Substitutions in a minibinder designed against a bacterial DUF6883 domain-containing protein

Target sequence: MNAEHAVIDPKKLAAYALDSTHPTGGHKARVFESALGYNPTNADVLAARIQEGVLSAPAKVLQANNYGQTMAVDMPILGVNGETAIVRTGWMYETDALVPRLTTIFVK

Starting binder sequence: NKSELEKLLEKHGSEIDDGLKKVLKKYSKLSKKDQKKFLKKAEDIYNLAKKYGEEMWFLEAVYIVYHEMFN

Computed backbone of the complex, before any changes:
Amino acid sequence: MNAEHAVIDPKKLAAYALDSTHPTGGHKARVFESALGYNPTNADVLAARIQEGVLSAPAKVLQANNYGQTMAVDMPILGVNGETAIVRTGWMYETDALVPRLTTIFVK
Amino acid sequence: NKSELEKLLEKHGSEIDDGLKKVLKKYSKLSKKDQKKFLKKAEDIYNLAKKYGEEMWFLEAVYIVYHEMFN
């Protein structure tokens, strides 16, 4: 996986996975905050830790879909609260893409 | 014997790793009523995400419900 150039859309974190008011993302946001202390105010810290983790953790090749090749990278993430949890990051190489983009994250 | 949760996970293409085995173990200890509630919650979250065009995995919805019910 071309981890060096992996793309993380900031809205996937601050406006979705860490947004406790989001209709579906709020379920994840409560877990990220309770387990690791992440919320929209420190979403950039989480993004940086995911970028670091994707460089050092092995990617698991999953089943392709109509949009391209999916991959998973499970990584230990240090929370701002000092705790650590395993976070699954989901990635997509869209058809003919040279770099993967983050599709989802969740605490395992 | 595969549980209904395990069947659904396999239907959605999820591999059963060690982390997911822990989820399945906790699920298996629930009453049948609470197992049904678990599955409904996971399916409802997953289907709502799909309705909004989100790239949520079914496995992800399962972990959400797991954390809500056991943490």
């Amino acid at each position: 996986m071309n981890a060096e150039h992996a793309v993380i859309d900031p809205k996937k974190l601050a406006a979705y996975a860490l947004d406790s008011t989001h209709p579906t993302g709020g379920h994840k946001a409560r877990v990220f905050e309770s387990a690791l202390g992440y919320n929209p105010t420190n979403a950039d810290v989480l993004a940086a830790r995911i970028q670091e983790g994707v460089l050092s953790a092995p990617a698991k090749v999953l089943q392709a879909n109509n949009y391209g090749q999916t991959m998973a990278v499970d990584m230990p993430i240090l929370g701002v609260n000092g705790e650590t949890a395993i976070v699954r990051t989901g990635w997509m190489y869209e058809t003919d893409a040279l770099v993967p983009r983050l599709t989802t994250i969740f605490v395992k | 014997n595969k549980s209904e949760l395990e069947k659904l996970l396999e239907k959605h293409g999820s591999e059963i790793d060690d982390g997911l085995k822990k989820v399945l173990k906790k699920y298996s200890k629930l009453s049948k009523k609470d197992q049904k509630k678990f599955l409904k919650k996971a399916e409802d979250i997953y289907n709502l995400a799909k309705k909004y065009g989100e790239e949520m995995w079914f496995l992800e919805a399962v972990y959400i419900v797991y954390h809500e019910m056991f943490n």

The target site combined a strand surface, including Arg88, Thr104 and Phe106, with the helical residues Tyr16, His27 and Lys28 and a loop bearing Pro23 and Thr24. The 71-residue binder faced it mainly with helices 3 and 4 and the loop between them. All structures and effects came from computational prediction, and none was measured. Each trial altered the binder and was compared with the parent sequence, the best design up to that point.

Trial 1 was Asp17Asn + Leu48Val + Glu55Leu. Loop residues Asp17 and Glu55 had formed salt bridges, the first with target Arg88 and Lys108 and the second with target Lys12 and Arg101, while Leu48 in helix 3 lay against target Thr24. Computed binding went down sharply, and the variant could not be placed reliably. Removing two paired charges was a plausible cause, though the substitutions could not be separated.

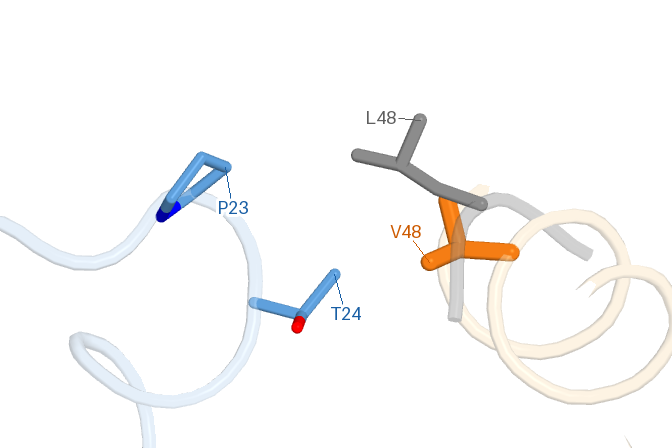
Leu48Val overlaid on the parent pose near target Pro23 and Thr24, with the old side chain gray, the new one orange and target residues blue. These views use one predicted model apiece and draw its polar contacts as dashes; the text goes by what most predictions agree on, which may be fewer bonds.

Trial 2 combined Glu54Phe + Met56Trp + His67Ser. In the loop, Glu54 had hydrogen-bonded to target Tyr16 and Thr24, which Met56 only grazed. His67 in helix 4 had touched target Val31 and bonded to the backbone of target Val107. The result was a steep drop in computed binding, with no dependable pose. Lost hydrogen bonds or crowding by the aromatic rings may have been responsible.

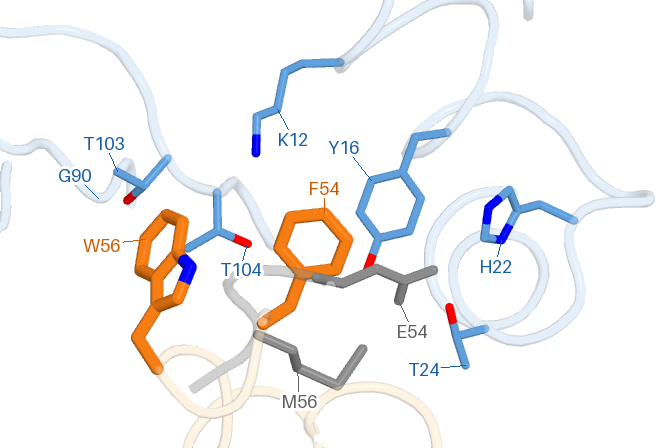
Glu54Phe + Met56Trp overlaid on the parent pose near target Tyr16, Thr24 and Thr104.

Trial 3 tested Glu60Arg. From helix 4, Glu60 had made a salt bridge with target Lys28, hydrogen-bonded to target Thr104 and rested on target Phe106. Computed binding fell a long way, leaving the pose uncertain. A long, positive side chain probably clashed with the lysine that the glutamate had attracted.

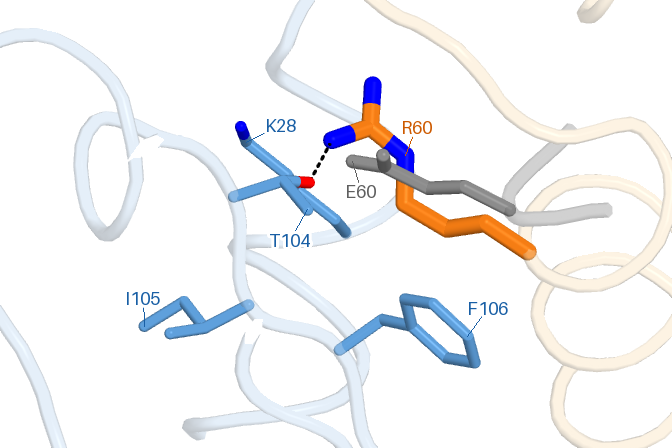
Glu60Arg with target Lys28, Thr104 and Phe106.

Trial 4 was Ile45Leu + Tyr52Met + Glu60Val. In helix 3, Ile45 had leaned on target His27 and Tyr52 on target Pro23, while Glu60 paired with target Lys28. Again computed binding went far down, and no trustworthy complex emerged. Valine could not replace the polar bonds of Glu60, but the other substitutions may have contributed.

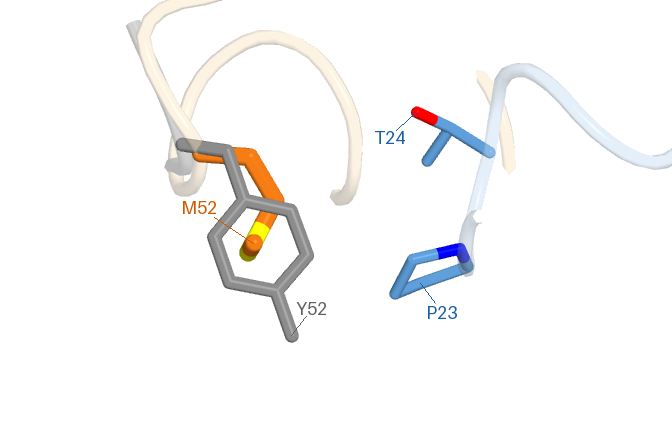
Tyr52Met overlaid on the parent pose near target Pro23 and Thr24.

Trial 5, Trp57Tyr, changed a loop residue that spread across target Leu62, Ala72, Arg88, Gly90, Thr104 and Phe106. Computed binding went down. The tyrosine held no consistent contact, suggesting that a single ring was too small for the space over glycine and alanine that the indole had filled.

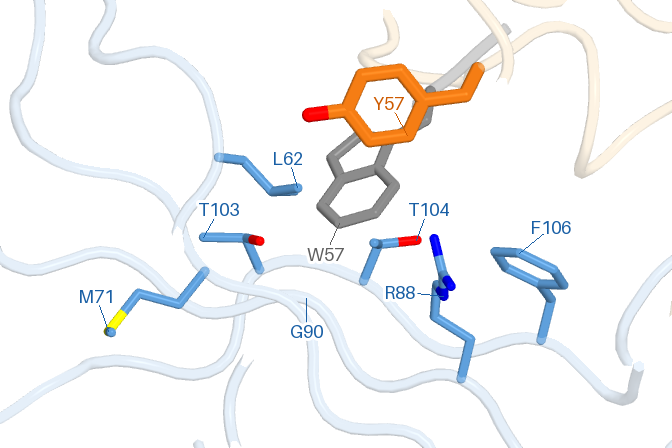
Trp57Tyr with target Leu62, Arg88, Gly90, Thr104 and Phe106.

Trial 6 was Glu54Phe + Glu55Tyr + Glu60Trp. These glutamates had bonded to target Tyr16 and Thr24, Lys12 and Arg101, and Lys28 and Thr104, respectively. A large fall in computed binding followed, and the binder's position was unresolved. Bulky rings likely made poor replacements among these polar and positive partners.

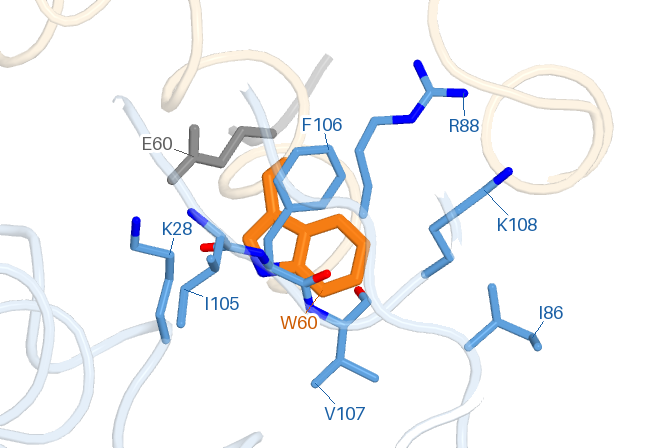
Glu60Trp overlaid on the parent pose near target Lys28, Arg88 and Phe106.

Trial 7 joined Glu15Asp + Ala49Lys + Trp57Phe. Loop residue Glu15 had paired with target Lys60, Ala49 in helix 3 had touched target Thr24, and Trp57 had covered the strand surface. Computed binding dropped steeply. Asp15 kept the salt bridge, but Phe57 found no stable contact and Lys49 came close to the like charge of target Lys28. The binder shifted, and its Glu54 lost hold of target Tyr16 and Thr24. Either the smaller ring or the repulsion could have been at fault.

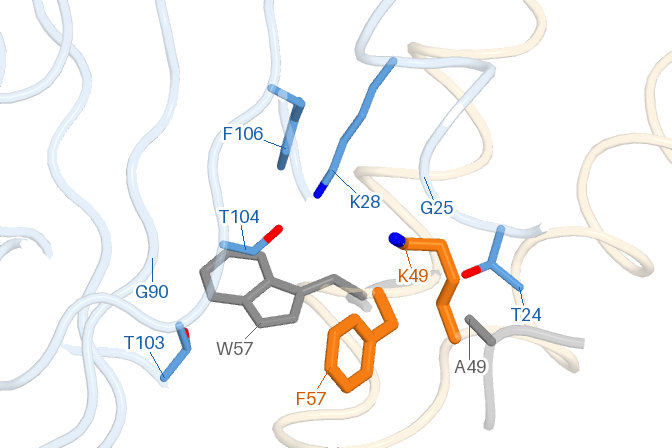
Trp57Phe + Ala49Lys with target Thr24, Lys28, Gly90 and Phe106.

Trial 8, Glu60Asp, shortened the acid that linked target Lys28 and Thr104. This brought computed binding down. Aspartate retained the salt bridge, the hydrogen bond and contact with target Phe106, but no longer packed against Lys28 or Thr104. Binder Trp57 also lost target Ala72. Side-chain length seemed to matter alongside charge.

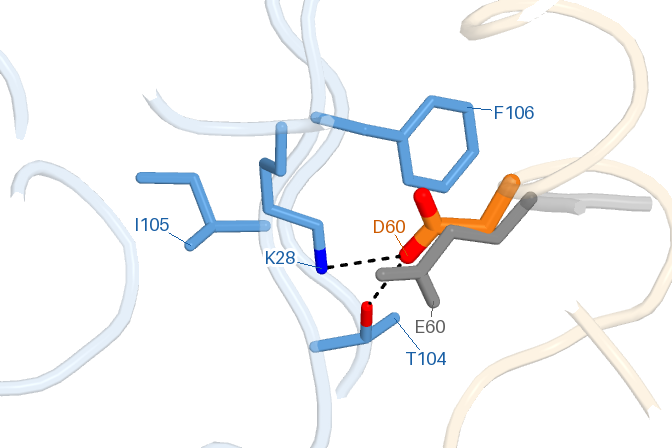
Glu60Asp with target Lys28, Thr104 and Phe106.

Trial 9 was Ile64Leu, at a helix 4 position nestled against target His27 and Lys28. Computed binding stayed about level, and the parent sequence was retained. Leucine touched the same residues, as might be expected of a similarly sized nonpolar group.

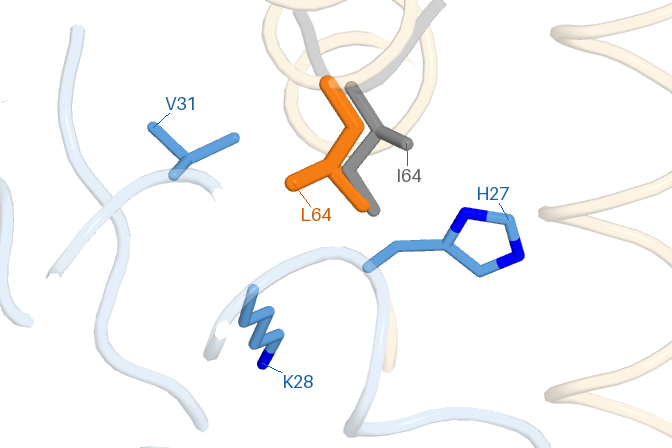
Ile64Leu with target His27, Lys28 and Val31.

Trial 10, Glu60Gln, neutralized the partner of target Lys28 while keeping its length. Computed binding went down. Glutamine hydrogen-bonded to target Lys28 and Thr104 and still touched Phe106, but the salt bridge was gone. Together with the aspartate result, this implied a need for both charge and reach.

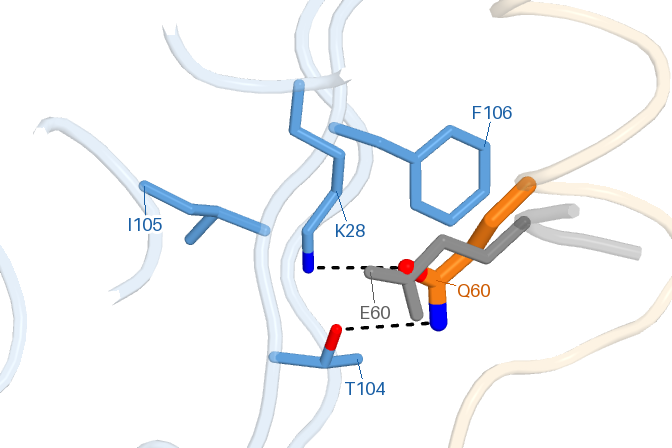
Glu60Gln with target Lys28, Thr104 and Phe106.

Trial 11 tested Glu68Asp near the end of helix 4, where the glutamate had hydrogen-bonded to target His27. The substitution lowered computed binding. Aspartate made no lasting contact, probably because it fell short of the histidine.

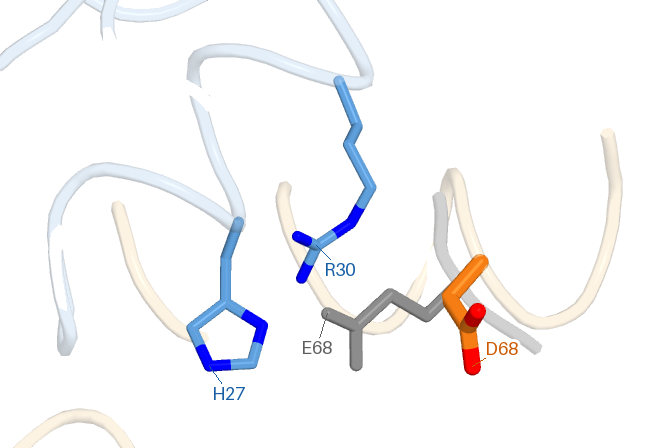
Glu68Asp with target His27 and Arg30.

Trial 12 was Leu59Glu, at a helix 4 residue resting on target Phe106. Computed binding went up, and the variant became the parent sequence. Glu59 stayed against Phe106 and added a salt bridge with target Arg88, although binder Ala49 lost touch with target Thr24. Glutamate apparently suited the spot because its methylenes could meet the ring while its carboxylate reached the arginine.

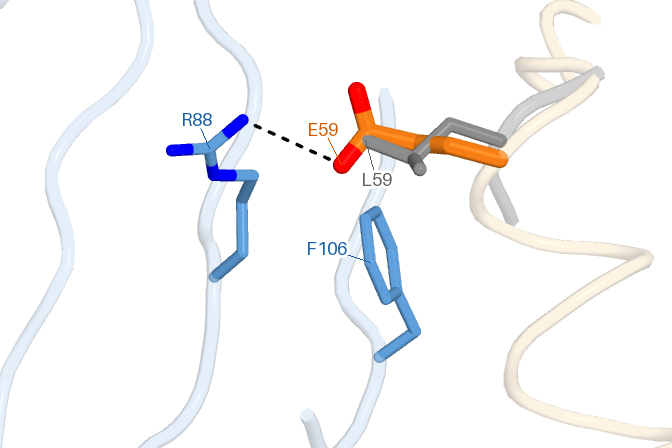
Leu59Glu with target Arg88 and Phe106.

Trial 13 combined Glu54Ala + Glu55Gln + Glu60Leu, replacing the acids that engaged target Tyr16 and Thr24, Lys12 and Arg101, and Lys28 and Thr104. Computed binding plunged, and no reliable pose was found. These replacements added little or no bulk, so the loss of charged and polar bonds was the likelier explanation.

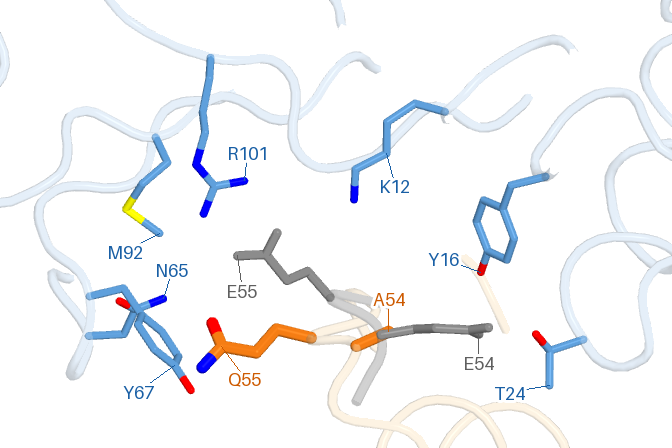
Glu55Gln + Glu54Ala overlaid on the parent pose near target Lys12, Tyr16, Thr24 and Arg101.

Trial 14, Ile64Val, trimmed the side chain lying against target His27 and Lys28. Computed binding rose, so Val64 joined Glu59 in the parent sequence. Valine kept the same neighbors, binder Ala49 regained target Thr24, and binder Glu60 lost its packing against target Thr104. A smaller group may have let the helices settle better, but the contacts did not clearly explain the gain.

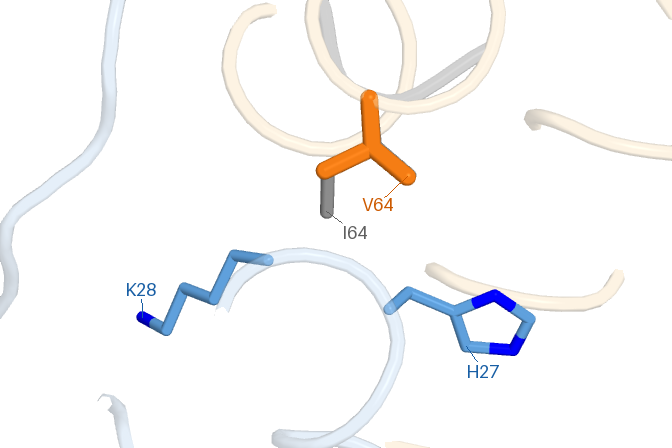
Ile64Val with target His27 and Lys28.

Trial 15 tested Ala49Lys alone, where the alanine had touched target Thr24. Down went computed binding, by a wide margin. Lys49 still met Thr24 but sat near target Lys28. Elsewhere, binder Glu55 lost its salt bridge to target Lys12, and binder His67 its hydrogen bond to target Val107. Repulsion or added bulk probably disturbed the fit, and may have done so in trial 7 too.

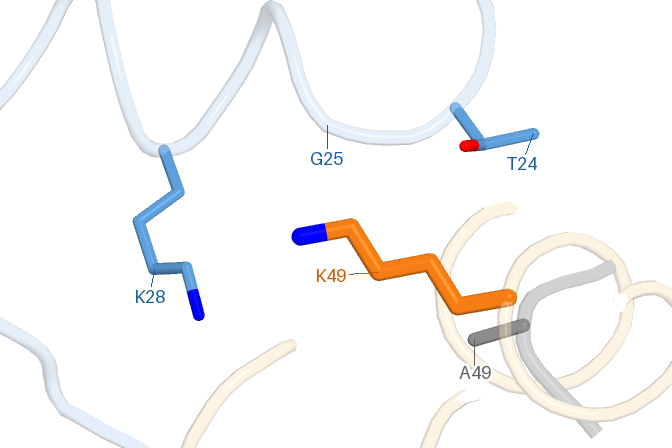
Ala49Lys with target Thr24, Gly25 and Lys28.

Trial 16 was Lys29Asn + Leu48Lys + Tyr52Lys. Lys29 in helix 2 had no regular target contact, while Leu48 and Tyr52 both lay against target Thr24 in this parent sequence. Computed binding went up, and all three substitutions were carried forward. Asn29 also lacked steady contact, and both lysines packed on Thr24 with no like-charge encounter of the kind seen at position 49. The contacts did not account for the improvement, and no single substitution could be credited.

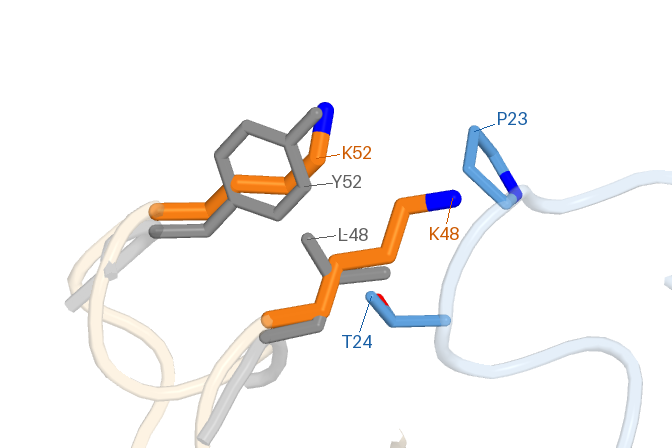
Leu48Lys + Tyr52Lys with target Pro23 and Thr24.

The best design carried Lys29Asn + Leu48Lys + Tyr52Lys + Leu59Glu + Ile64Val. Its computed binding was far above that of the starting binder, and its interface was predicted with confidence.

Final binder sequence: NKSELEKLLEKHGSEIDDGLKKVLKKYSNLSKKDQKKFLKKAEDIYNKAKKKGEEMWFEEAVYVVYHEMFN

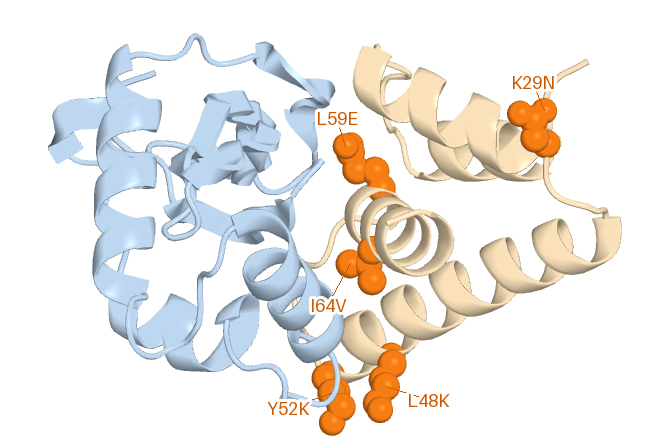
The final complex, with the target pale blue, the binder pale orange and the side chains that differ from the start as orange spheres.

Overall, the predictions favored a binder with tryptophan at 57, covering the strand surface around target Gly90, and full-length glutamates at 59 for target Arg88, at 60 for target Lys28 and Thr104, and at 68 for target His27. They also supported keeping binder Asp17, Glu54, Glu55 and His67, although these were only changed in combinations. Small side chains did best near target Lys28, with alanine at binder position 49 and valine at 64, while lysines were accommodated at 48 and 52 beside target Thr24. The changes to avoid were a positive charge at 49 or 60, a smaller ring at 57, a shorter acid at 60 or 68, and a neutral residue at 60.